# Exploring a minibinder against the UPF0235 protein H2LOC_003170

An arginine, with its long greasy stem and positively charged tip, sits on a loop of our target, the UPF0235 protein H2LOC_003170 from Methylocystaceae. The sequence used may be one domain of the protein.

Target: MAEPQAAWIAESDGVALWLRLTPKGGRDALEGVEQLSDGRSVVKARVRAAPEDGRANAALVELVAKALDTSKSAVSVVGGHTSRVKKLFIAGDAARIVKALAARLTPENH

Starting binder: SPLSPAERRAYEREARRLARESLILAYRMEREGATEAQDRRLDELMNRVDDVADRLGVDYEEVYKEAKDLAFRALERMDRQQ

Backbone model:
């Protein structure tokens, strides 16, 4: 049995972040950490944008950048381009980014 | 376990139905504002689409691509009736 994957992992030059994205979800929002049926942890996210032609991915990048008070160019989709489960990389000070993610997403707000 | 040809066709029909329903719901939520019940329903539909896509061995975007024309036609009918 593999260890559960954390929703974000600090790396030397930034943070890897896994999310499950609902495109055309009625609003742009990060909704907390959820655990997938296979044990992986992801951040639940939704965007208004449609999935096609990279639009949902672009909206997700903007949403994450805004949430972390960083530039869009610091945030990139590095996996899951055509999947609901996405891997992003956020370049920058990993300790600051992890602190910001934890403050916003754990413990869950109601 | 492997899908028979008949089972595969059934899953393909189910995937299209679920994706179409989710697209129609999403359009209503965009136009009318989302309720909590609609949020939960969309999550349920999208989770089911993921399950069916996994059984078929396809990405969910492929499922949505196929369902988009059907959803567009349904939305068009709804607009004419209103």
């Amino acid at each position: 049995m593999a260890e559960p994957q954390a929703a974000w992992i600090a790396e030397s030059d930034g943070v890897a972040l896994w999310l499950r994205l609902t495109p055309k979800g009625g609003r742009d929002a990060l909704e907390g950490v959820e655990q997938l049926s296979d044990g992986r942890s992801v951040v639940k996210a939704r965007v208004r944008a449609a999935p096609e032609d990279g639009r949902a991915n672009a909206a997700l990048v903007e949403l994450v950048a805004k949430a972390l008070d960083t530039s869009k160019s610091a945030v990139s989709v590095v996996g899951g381009h055509t999947s609901r489960v996405k891997k992003l990389f956020i370049a920058g000070d990993a300790a600051r980014i992890v602190k910001a993610l934890a403050a916003r997403l754990t413990p869950e707000n109601h | 376990s492997p899908l028979s040809p008949a089972e595969r066709r059934a899953y393909e029909r189910e995937a299209r139905r679920l994706a179409r329903e989710s697209l129609i719901l999403a359009y209503r939520m965009e136009r009318e504002g989302a309720t909590e019940a609609q949020d939960r329903r969309l999550d349920e539909l999208m989770n089911r689409v993921d399950d069916v896509a996994d059984r078929l061995g396809v990405d969910y975007e492929e499922v949505y691509k196929e369902a988009k024309d059907l959803a567009f036609r349904a939305l068009e009918r709804m607009d004419r009736q209103q």

That arginine is the target's Arg84. The binder was an 82-residue helical miniprotein, and each variant was compared with the best design so far, the incumbent. All structures and binding changes here are a model's predictions, not observations.

## 1. A26V + K68E

The starting binder had no reliable pose, so Ala26 (helix 1) and Lys68 (helix 3) had no assignable partners. The variant's predicted grip neither tightened nor loosened appreciably. Its placement remained uncertain, and the start stayed incumbent.

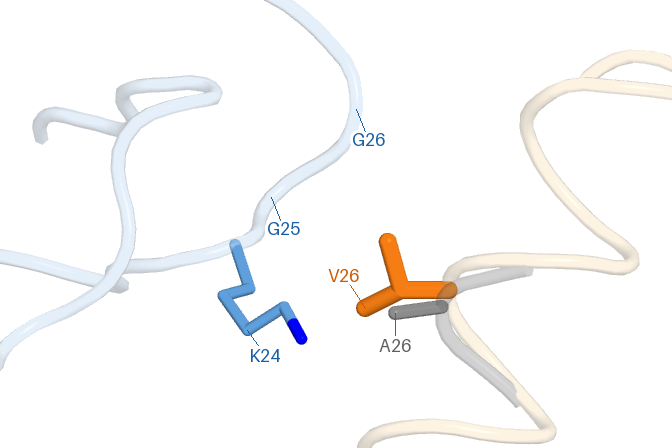
A26V near target Lys24, Gly25 and Gly26, with the old binder overlaid on the new pose (old side chain gray, new orange, target blue). Each close-up shows one of several predicted models, with close polar atoms joined by dashes; only those that persist from model to model count as bonds in the text.

## 2. E30S

Glu30, on helix 1, likewise had no known partner. With E30S, the binder was predicted to hold the target less firmly. No trustworthy pose emerged to explain why.

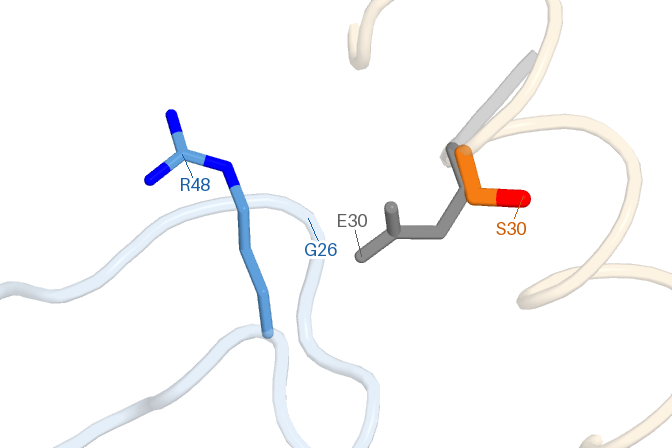
E30S with target Gly26 and Arg48.

## 3. E61L + Y64W

Glu61 and Tyr64, on helix 3, also lacked defined contacts. In the model, this pair was strongly affinity-enhancing and became the incumbent. A confident pose appeared, with Leu61 against target Pro51 and Trp64 against target Pro23, Lys24 and Pro51. Proline rings and a lysine stem plausibly suit these nonpolar side chains, though neither mutation can be credited alone.

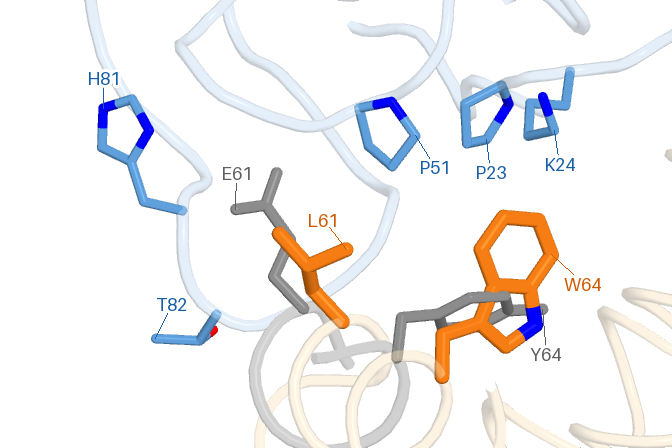
Y64W and E61L with target Pro23, Lys24, Pro51, His81 and Thr82.

## 4. Y60D

Tyr60, on helix 3, rested against target Pro23, Ser83 and Arg84. Introducing Y60D severely compromised predicted affinity. The pose became unreliable, suggesting that a small carboxylate could not replace the ring, even near an arginine.

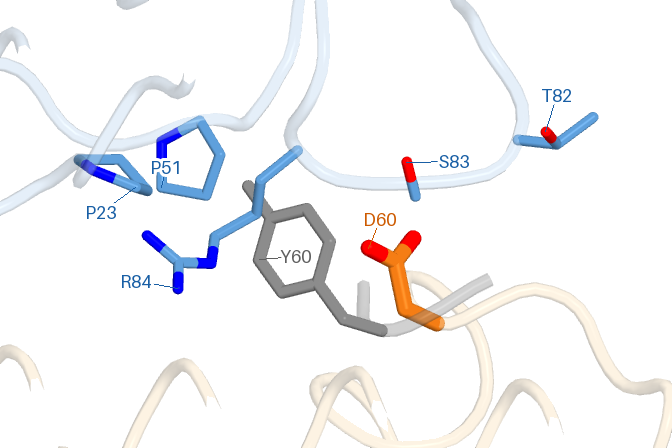
Y60D overlaid on the earlier pose, with target Pro23, Ser83 and Arg84.

## 5. N47T + W64V

Asn47, on helix 2, hydrogen-bonded to target Arg20 and Arg84, while Trp64 lay on the target's prolines and Lys24. The variant's modelled grip loosened. Thr47 only grazed the arginines, and Val64 made no lasting contact. Both probably lacked reach, but their costs cannot be separated.

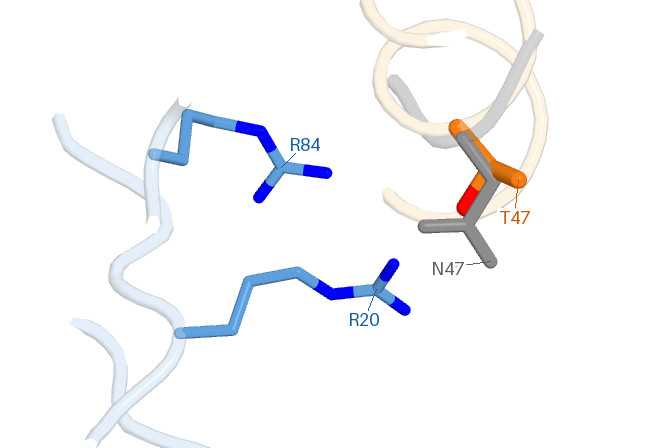
N47T with target Arg20 and Arg84.

## 6. M46F

Met46, on helix 2, leaned on target Arg84. With M46F, the binder was expected to hold on less firmly. Yet Phe46 touched target Thr22 and Pro23 as well as Arg84. The contacts do not explain the loss; perhaps a rigid ring fitted less comfortably than flexible methionine.

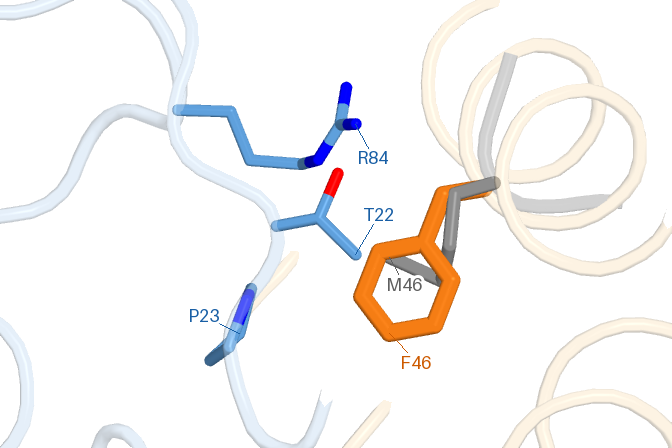
M46F with target Thr22, Pro23 and Arg84.

## 7. D43V + D50Q

On helix 2, Asp43 formed salt bridges with target Lys44 and Arg46, despite lying near target Glu31, and Asp50 paired with target Arg84. The combination was computed to be strongly affinity-reducing. No dependable pose survived, probably because acids facing a basic surface had been neutralized, though either mutation might have dominated.

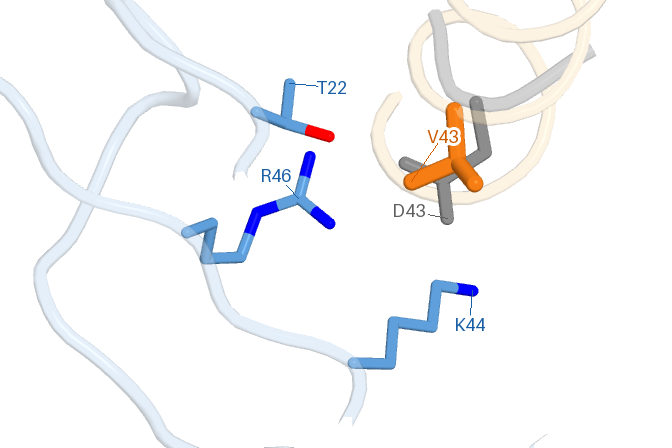
D43V overlaid on the earlier pose, with target Thr22, Lys44 and Arg46.

## 8. D50L + L61V

Asp50 was salt-bridged to target Arg84, and Leu61 touched target Pro51. Together, these mutations left predicted affinity badly compromised, and the pose became uncertain. Leucine cannot form a salt bridge and valine has less reach, so either could have been responsible.

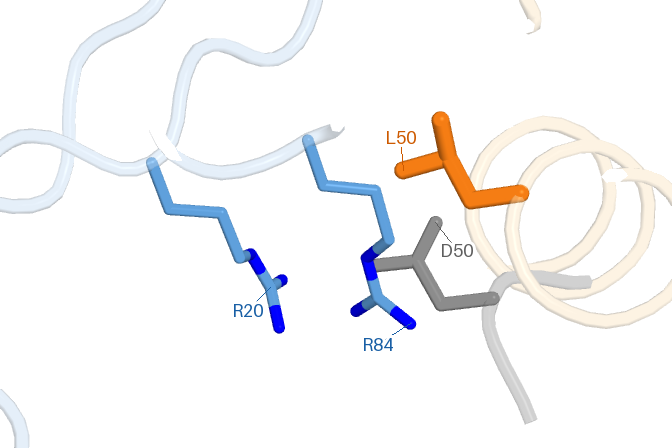
D50L with target Arg20 and Arg84.

## 9. Y60H

Tyr60, nestled against target Pro23, Ser83 and Arg84, was exchanged for another aromatic residue. The predicted grip loosened sharply. The model again could not place the binder, suggesting that histidine's ring was too small or too polar.

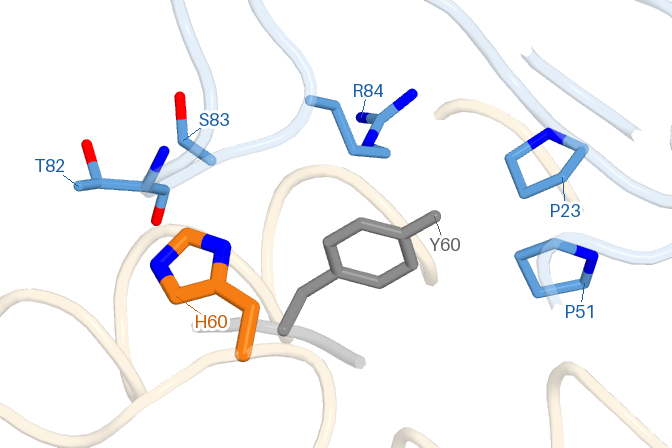
Y60H overlaid on the earlier pose, with target Pro23, Ser83 and Arg84.

## 10. M46Y

Met46 lay against target Arg84. With M46Y, the modelled binder held the target less firmly. Tyr46 touched target Thr22, Pro23 and Arg84 and hydrogen-bonded to the Pro23 backbone. Binder Trp64 gained a hydrogen bond to target Glu52, but binder Leu42 lost contact with Thr22. As with phenylalanine, the ring may have been an awkward fit.

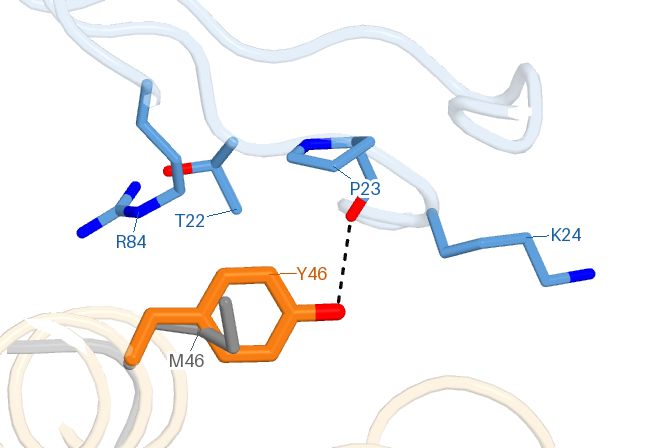
M46Y with target Thr22, Pro23, Lys24 and Arg84.

## 11. D43E

Asp43 bridged target Lys44 and Arg46. Lengthening it while keeping its charge was affinity-reducing in the prediction. Glu43 retained Lys44 and stayed near target Glu31 but lost Arg46, although Trp64 gained a hydrogen bond to target Glu52. The extra methylene probably misplaced the carboxylate.

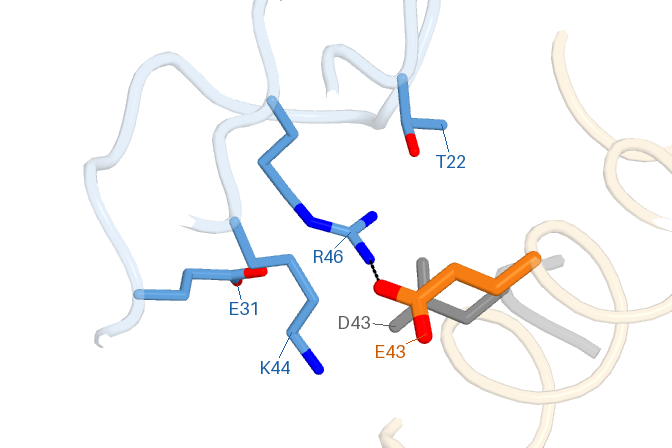
D43E with target Glu31, Lys44 and Arg46.

## 12. D43W

Asp43, the partner of target Lys44 and Arg46, next became tryptophan. This gave a severely compromised computed affinity and no credible pose. A bulky, neutral ring presumably sacrificed the salt bridges and crowded the site.

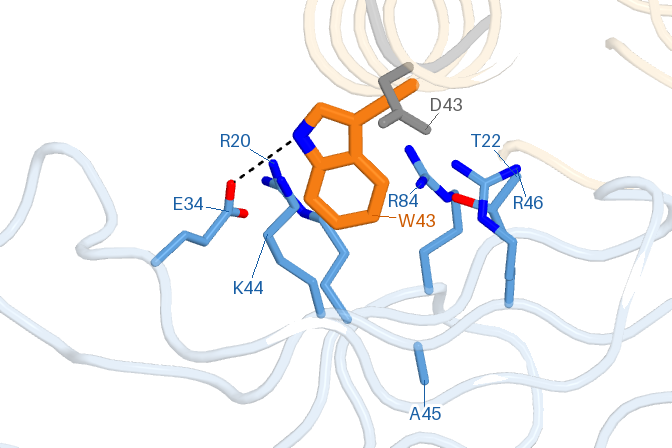
D43W with target Arg20, Thr22, Lys44, Arg46 and Arg84.

## 13. A26G

In the incumbent, Ala26 sat against target Lys24. The predicted grip of the A26G variant loosened. Gly26 merely brushed the target's Lys24 and Gly26. Removing the methyl group likely cost packing and may have destabilized helix 1.

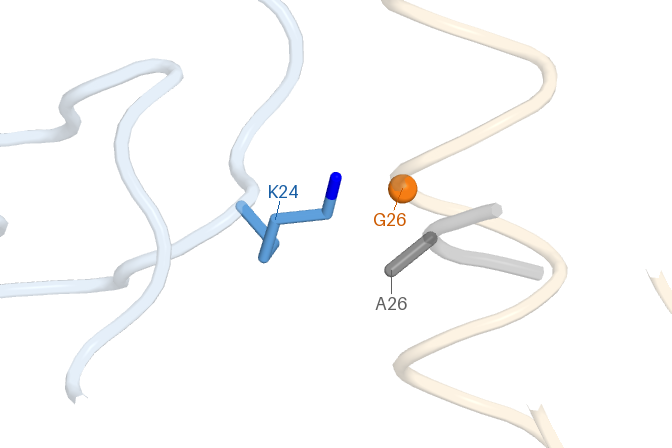
A26G with target Lys24.

## 14. Y60F

Tyr60, against target Pro23, Ser83 and Arg84, lost only its hydroxyl. With Y60F, the binder was predicted to hold the target more firmly, and this became the incumbent. Phe60 kept Pro23 and Arg84 and traded Ser83 for Pro51. Binder Glu30 gained a salt bridge to target Lys24, and binder Met46 reached target Thr22 and Pro23. Given the aspartate and histidine results, this spot seemed to prefer a large, nonpolar ring.

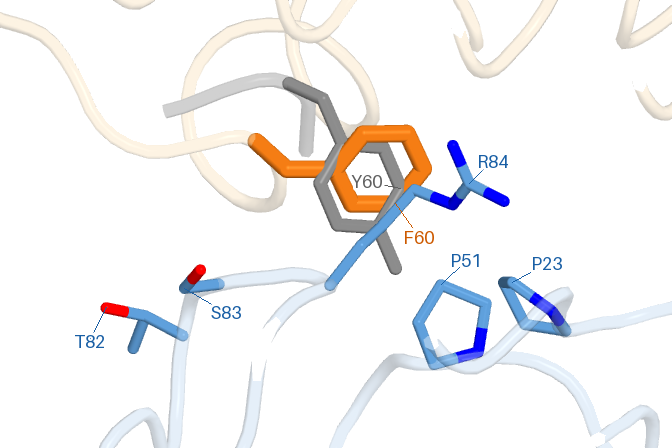
Y60F with target Pro23, Pro51, Ser83 and Arg84.

## 15. E30R + D43E

Glu30 now paired with target Lys24, and Asp43 with target Lys44 and Arg46. The double mutation was modelled as strongly affinity-reducing. The pose shifted, and neither new residue held a stable contact. Binder Met46, Asn47 and Phe60 lost target Thr22, Arg20 and Pro23, respectively. D43E alone had cost less in the previous incumbent, so placing a positive charge near Lys24 probably added to the damage.

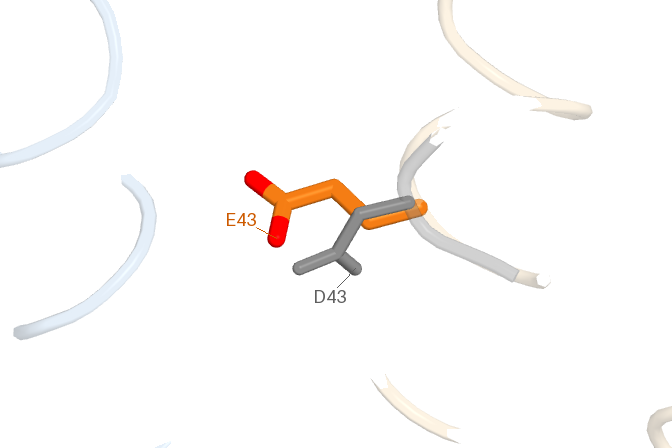
D43E, with the old binder overlaid on the new pose and no target residue close enough to draw.

## 16. N47D

Asn47 hydrogen-bonded to target Arg20 and Arg84 and also packed against Arg20. Introducing N47D compromised expected affinity. Asp47 formed salt bridges with both arginines, but the Arg20 packing disappeared and binder Met46 lost target Thr22. The new charge may not have repaid the cost of shedding its water.

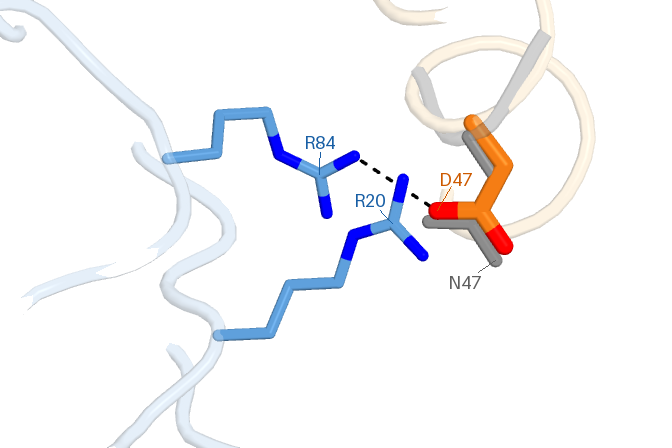
N47D with target Arg20 and Arg84.

## 17. D39E

Asp39, on helix 2, formed salt bridges with target Arg27 and Arg46 and packed against the latter. The variant's predicted grip tightened, making it the incumbent. Glu39 lay against both arginines, though it kept only the Arg27 salt bridge and approached target Glu31. Better packing by the longer chain may have outweighed those drawbacks.

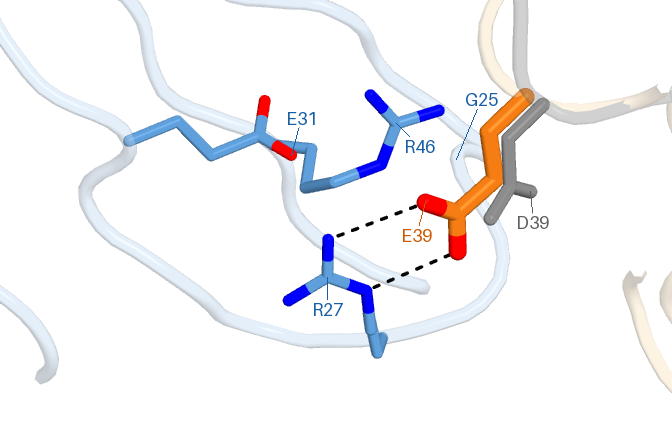
D39E with target Gly25, Arg27, Glu31 and Arg46.

## The best design

The best design carried D39E + Y60F + E61L + Y64W. It had a confidently modelled interface and was predicted to bind far better than the start.

Final binder: SPLSPAERRAYEREARRLARESLILAYRMEREGATEAQERRLDELMNRVDDVADRLGVDFLEVWKEAKDLAFRALERMDRQQ

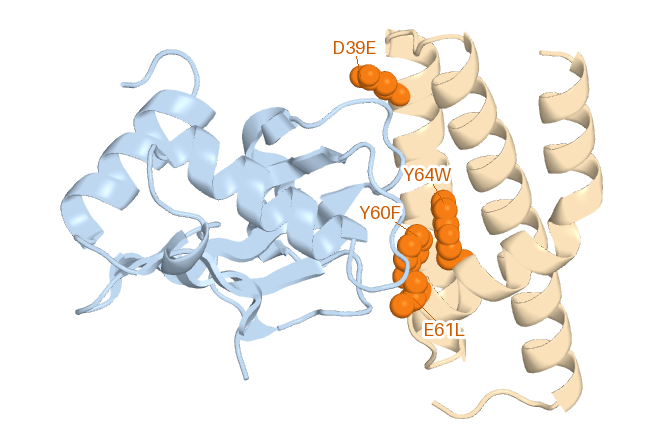
The final complex, with the target pale blue, the binder pale orange and side chains changed from the start as orange spheres.

## What this target wants

The predictions favor nonpolar side chains on helix 3: Phe60, Leu61 and Trp64 covered the target's Pro23 and Pro51 patch, with Phe60 also meeting Arg84. Alongside them, binder Asp59 and the Leu61 backbone hydrogen-bonded to target Thr82, and binder Lys68 paired with target Glu52.

On helix 2, they favor well-placed acids facing the basic surface: Glu39 for target Arg27, the shorter Asp43 for target Lys44 and Arg46, and probably Asp50 for target Arg84, although Asp50 was never mutated alone. Neutral Asn47 suited target Arg20 and Arg84, and flexible Met46 fitted against target Thr22, Pro23 and Arg84. On helix 1, Ala26 and Glu30 gave target Lys24 packing and an opposite charge.

In the binder, the predictions argue against small polar residues at 60, aromatic rings at 46, longer or neutral residues at 43, aspartate at 47, glycine at 26 and giving up the acid at 30. Extra contacts or salt bridges did not by themselves improve predicted binding.